User: The surface this binder covers is a patch of strands and flanking loops on a DNA ligase D 3'-phosphoesterase domain-containing protein. The binder is a 67-residue minibinder with two helices.

Target sequence: MDKKDNRFVVHEHHATRLHWDFRLEMPENPDGSGKIILKSWAVPKGPPDDPKTKRLAMQTPDHPQDYIDFEGTLPEGTYGAGEVIIWDSGTYELETRSDTEYKFTLHGKKLKGSYALFHPKSFGKNQFLFIKHKENQF

Starting binder: SKALERAWAKLERLLDRLEAAAARLWDVKEAGKASRKFLDRLEKFEAKKWRAYLAWDRRIKKRFGLN

How do they fit together?

Model: The target's strands offer hydrophobic L56, M58, F118, L129 and I131, with F123 on a loop and positively charged R17, K45, K54 and R55 nearby. The binder's first helix meets this patch with nonpolar residues such as L15 and W26 and the acids D16, E19 and D27. Its second helix adds E46, W50 and Y53. Every structure and outcome here is computed, not measured in a laboratory.

User: With the L15Y variant, does the binder become less sticky toward the target?

Model: No, it is predicted to become much stickier. Like leucine, this first-helix tyrosine rests against target P44, K45 and L56, but it also hydrogen bonds to the L56 backbone. Adding a polar anchor while keeping that packing probably explains the gain. This variant becomes the parent sequence, on which further changes are made.

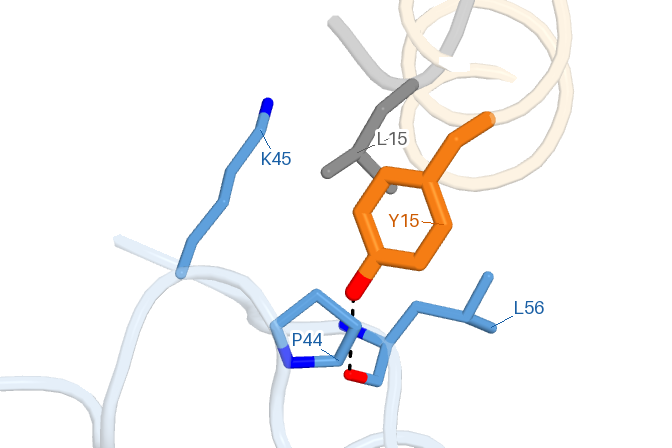
L15Y beside target P44, K45 and L56, with the old side chain gray, the new one orange and target residues blue. Dashes in these pictures mark polar contacts in a single prediction; some don't hold up in repeat predictions, and the text doesn't count them.

User: Rate E19Y/A22M/A23Y as positive, negative, or null for affinity.

Model: Strongly negative, by prediction. In the parent sequence, binder E19 forms a salt bridge with target K45 and a hydrogen bond to the L56 backbone, while the two alanines touch target F123 and K54. The variant cannot be placed reliably. Losing the acid and crowding this face of the first helix may both contribute.

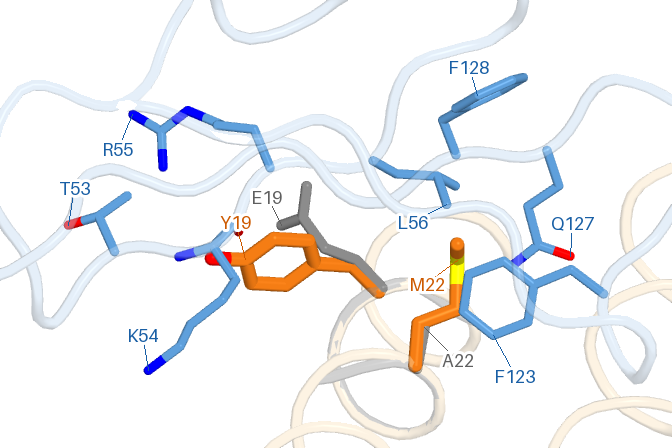
E19Y and A22M laid onto the parent's pose, near target K54, R55, L56 and F123.

User: If we make E19D/W50F, do we lose affinity?

Model: Yes, predicted affinity falls sharply. Aspartate keeps the charge but seems too short: the links to target K45 and the L56 backbone disappear. On the second helix, phenylalanine retains tryptophan's contacts with target M58, G124 and Q127. That points toward E19D, although neither change is tested alone.

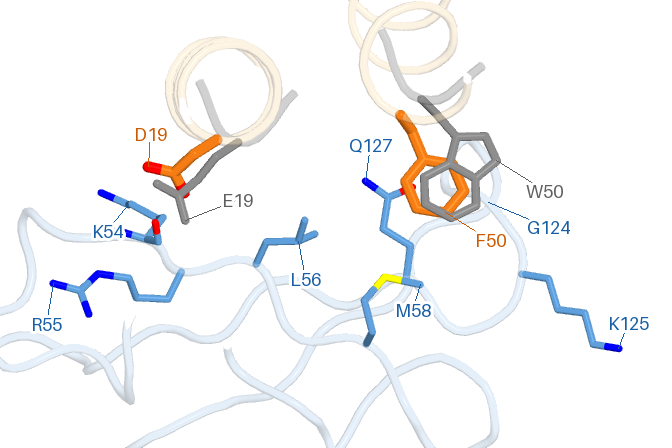
W50F and E19D with target K54, R55, L56, M58 and Q127.

User: Is binding impaired by L25W/E46W/W50Q?

Model: Yes, modelled binding is badly impaired. Binder W25 reaches target F118 and L129, but W46 loses glutamate's hydrogen bond to target Q127, and Q50 gives up target M58 and G124. The binder shifts, and the second helix's losses plausibly outweigh the new packing.

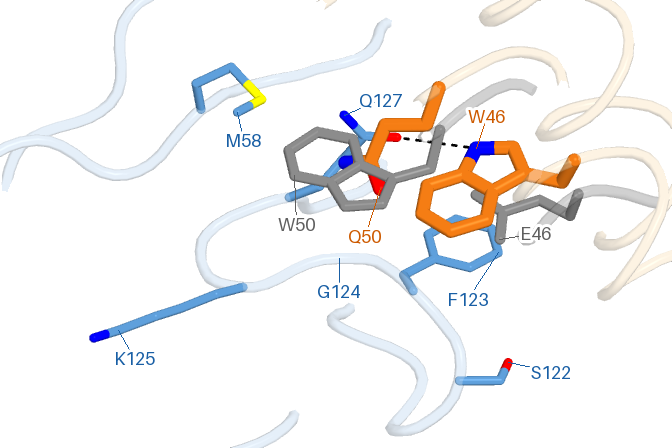
W50Q and E46W with target M58, F123, G124 and Q127.

User: Does E12D/L25F give the target a stronger partner than the parent sequence?

Model: Yes, a stronger partner is predicted. Binder position 12 pairs with target R17 using either acid. Binder L25 only grazes target S122 and F123, whereas phenylalanine settles against F118 and P120. An aromatic ring suits those nonpolar surfaces and is the likelier contributor, though the changes come together. Both enter the parent sequence.

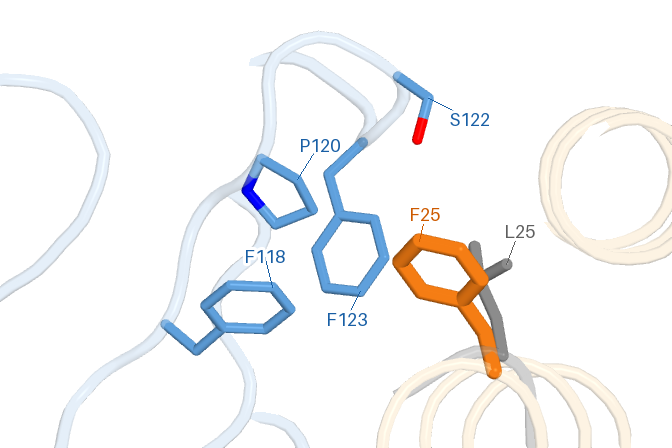
L25F with target F118, P120, S122 and F123.

User: What's L18I/E43R likely to do to binding?

Model: It is expected to diminish it greatly. Isoleucine keeps leucine's contact with target L56 but loses Q127. On the second helix, arginine still touches target S122 and adds a hydrogen bond. These contacts hardly explain so large a drop, though a positive charge near target K121 may be unfavorable.

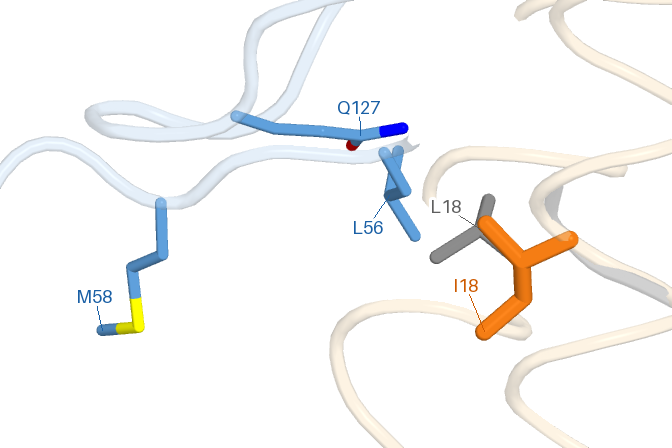
L18I with target L56, M58 and Q127.

User: Does D27S make the binder less sticky?

Model: No, it is predicted to be about equally sticky. The aspartate's salt bridge to target K54 disappears, and serine scarcely reaches that lysine. The pair appears dispensable, as surface salt bridges often are when water competes for both charges. The parent sequence keeps D27.

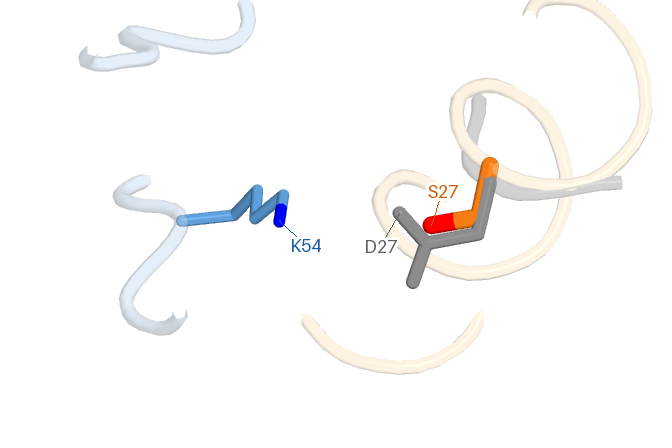
D27S beside target K54.

User: How does Y15I/E43Y/E46M rate for affinity: positive, negative, or null?

Model: Negative, in the prediction. Binder I15 still meets target P44 and K45 but loses L56, including the backbone hydrogen bond. Binder M46 keeps target F123 without bonding to Q127, while Y43 trades target S122 for P120 and the K121 backbone. The pose moves, and the new contacts apparently fail to replace the lost anchors.

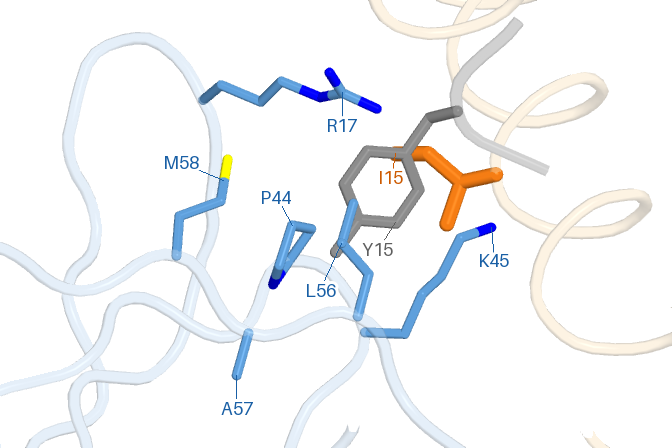
Y15I with target P44, K45 and L56.

User: Do we lose affinity with E19I/A23E?

Model: Yes, computed affinity falls. Isoleucine lies against target K54, R55 and L56, but its side chain can supply neither glutamate's salt bridge nor its hydrogen bond. Binder E23 touches target K54 as alanine does, without forming a salt bridge. The binder repositions, and packing seems a poor substitute for the missing polar links.

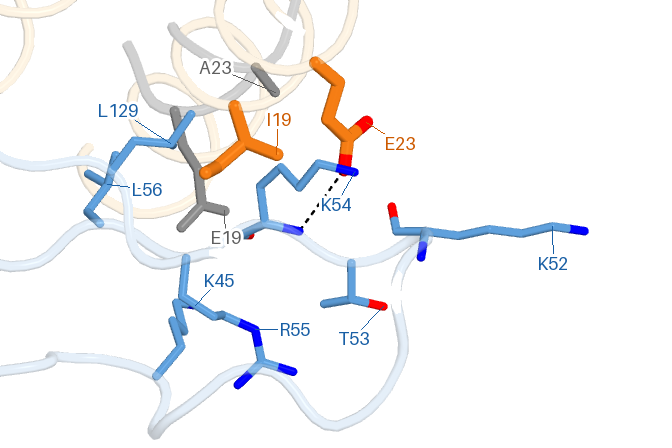
E19I and A23E with target K45, K54, R55 and L56.

User: Does D12R/D16V/E19K impair binding?

Model: Yes, severely, according to the prediction, and no dependable pose emerges. In the parent sequence, D12 pairs with target R17, and D16 and E19 with target K45. Removing all three acids and adding two positive charges probably turns attraction into repulsion.

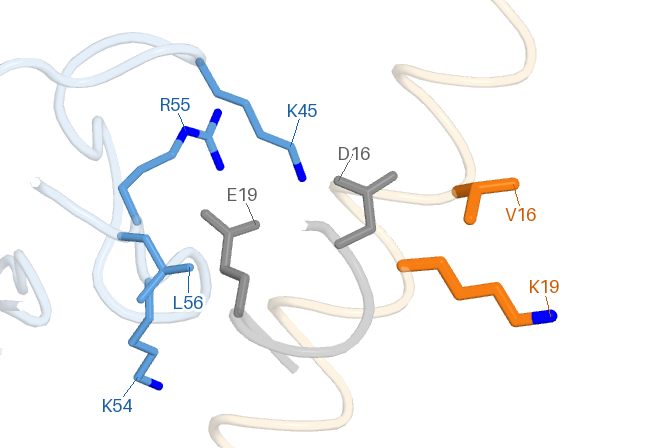
E19K and D16V superimposed on the parent's pose, with target K45, K54, R55 and L56.

User: Would A22V/F25Y give the target a stronger partner?

Model: No, a roughly equivalent one is predicted. Binder position 22 moves from target F123 to L129, while position 25 leaves target F118 and P120 for F123. One set of nonpolar contacts seems to stand in for another. The parent sequence stays as it is.

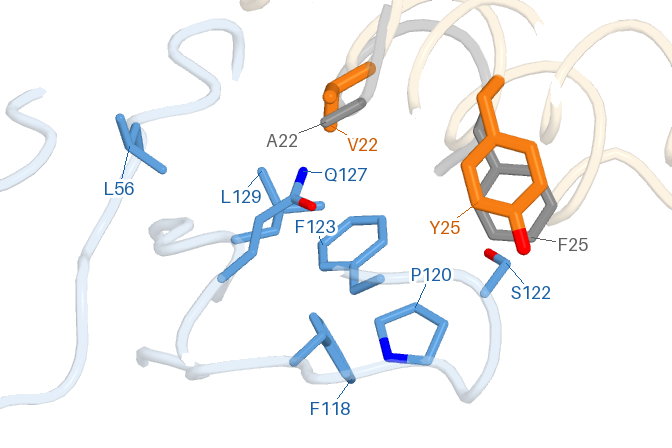
A22V and F25Y with target F118, P120, F123 and L129.

User: What is the likely effect of E19S/W26G/W50L on binding?

Model: A steep predicted decline, with no trustworthy placement of the binder. The changes remove the acid at 19, the ring at 26 that covers target K54, F118, L129 and I131, and the ring at 50 against target M58, G124 and Q127. Glycine can also destabilize a helix. The blame cannot be divided among them.

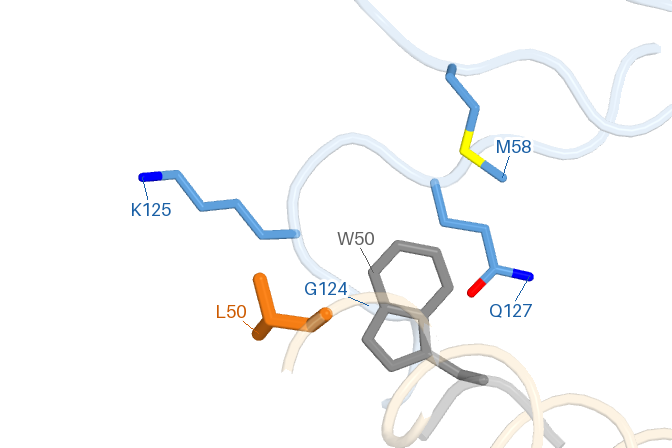
W50L laid onto the parent's pose, near target M58, G124 and Q127.

User: With D27A/E43D/E46N, does the binder become less sticky?

Model: Yes, far less sticky, as modelled. Alanine drops the salt bridge to target K54, which D27S suggests is expendable. Binder D43 adds hydrogen bonds to target S122, while N46 keeps target F123 but loses the bond to Q127. The shorter side chains may draw the second helix into a poorer position, since the pose shifts, but the cause is uncertain.

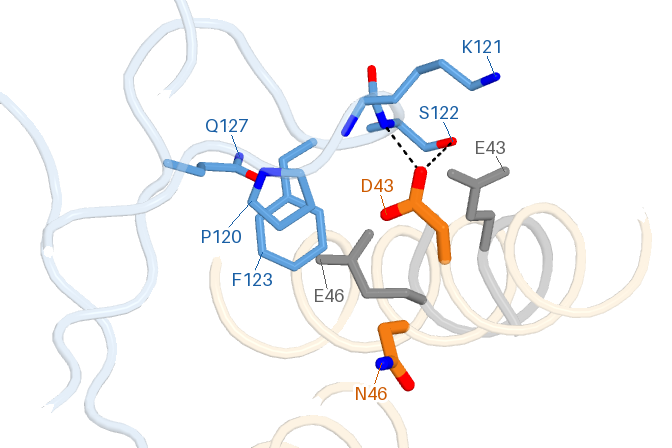
E43D and E46N with target K121, S122, F123 and Q127.

User: Is L18T positive, negative, or null for affinity?

Model: Most likely null, by prediction. Threonine keeps target L56 and loses Q127, just as isoleucine does in L18I/E43R. That contact therefore looks unimportant, which casts suspicion on E43R in the earlier pair. The parent sequence retains L18.

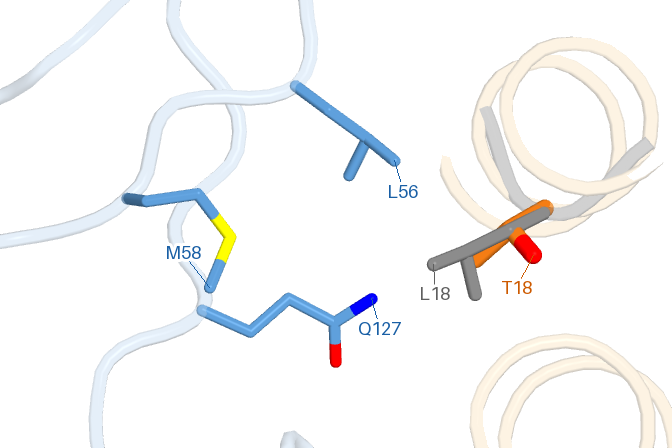
L18T with target L56, M58 and Q127.

User: If we make E19R/E46R, does affinity drop?

Model: Yes, predicted affinity drops a long way. Binder R46 preserves glutamate's contacts with target F123 and Q127. Binder R19, however, only leans on target K54, losing the K45 salt bridge and the L56 backbone bond. A positive charge among the target's lysines is the likelier problem.

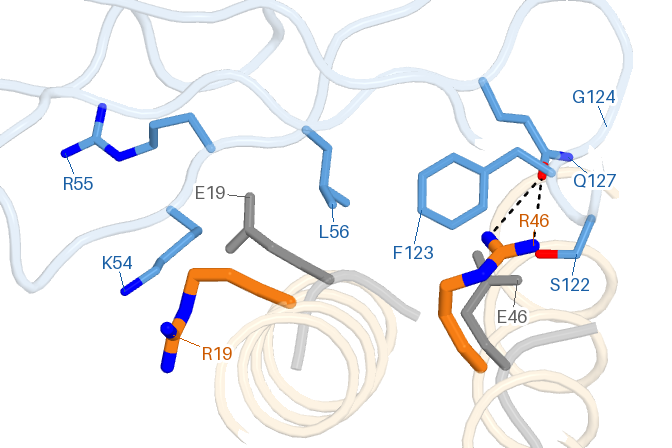
E19R and E46R with target K54, R55, L56, F123 and Q127.

User: Is binding impaired by L18T/A22W/E46L?

Model: Yes, it is predicted to be impaired. Binder T18 keeps target L56, and W22 leaves target F123 for K54, L129, I131 and a bond to the R55 backbone. Yet binder L46 cannot hydrogen bond to target Q127, and in the shifted pose binder E19 switches from target K45 to R55. The added bulk may displace more useful contacts than it creates.

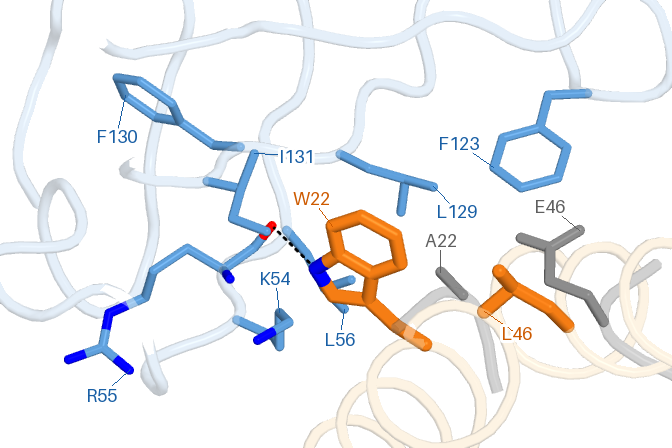
A22W and E46L with target K54, R55, F123, L129 and I131.

User: What's R36K/E46A/W50L likely to do to binding?

Model: It is expected to enhance it. Binder A46 keeps target F123 but loses the Q127 bond, and L50 exchanges target M58 and G124 for L56 and F123 while keeping Q127. Position 36, previously without a stable contact, puts lysine near target K121, hardly an attraction. Smaller side chains may let the second helix reseat, as binder D40 now pairs with target K121 and binder E43 reaches target P120. No single change can be credited, and all three are carried forward.

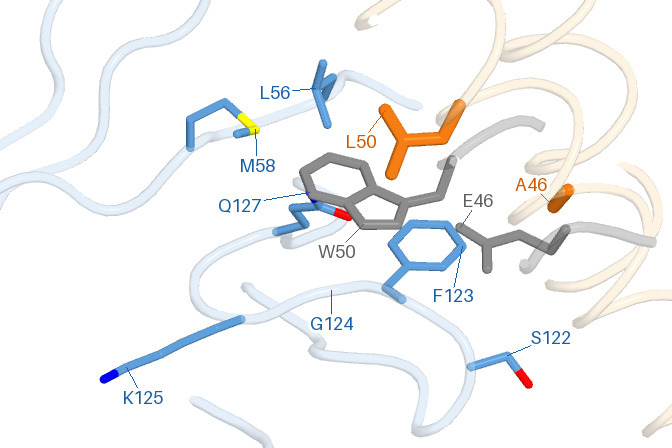
W50L and E46A with target L56, M58, F123 and Q127.

User: Which design ranks highest overall?

Model: The one carrying E12D/L15Y/L25F/R36K/E46A/W50L. It is predicted to bind far better than the starting binder, with a confidently modelled interface.

Its sequence: SKALERAWAKLDRLYDRLEAAAARFWDVKEAGKASKKFLDRLEKFAAKKLRAYLAWDRRIKKRFGLN

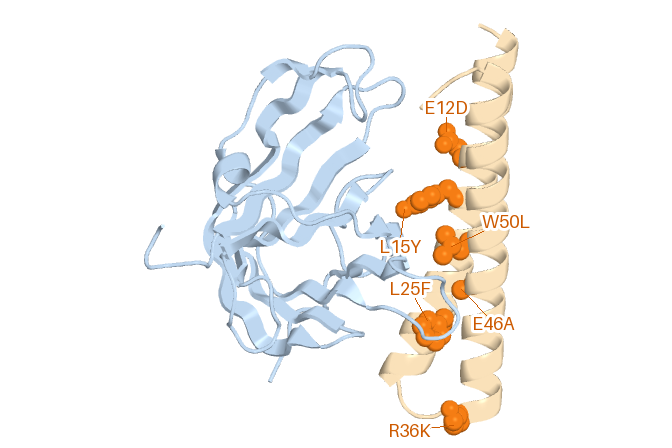
The whole final complex, with the target pale blue, the binder pale orange and side chains that differ from the start as orange spheres.

User: What does this target want from a binder?

Model: The predictions favor a first helix that combines aromatic packing with acids. Tyrosine at 15 has the clearest support, covering target K45 and L56 and bonding to the L56 backbone. Binder F25 and W26 cover the area around target F118, and W8 rests on target T16 and R17. Small residues appear to suit position 22, while 18 tolerates threonine and 27 serine.

Acids at binder 12 and 19 suit the target's basic edge. Every variant replacing E19 fares worse, although it is never changed alone and is not among the final design's main contacts.

On the second helix, the predictions favor A46 and L50 together against target F123, with binder D40 and E43 engaging target K121 and its loop. Variants replacing E43 also all fare worse, again alongside other changes. They argue against positive charges at binder 19 or 43, stripping the first helix of acids, and crowding positions 22 and 23. Context matters too: W50L appears in both a much poorer variant and the best one, so side chains are best judged in combination.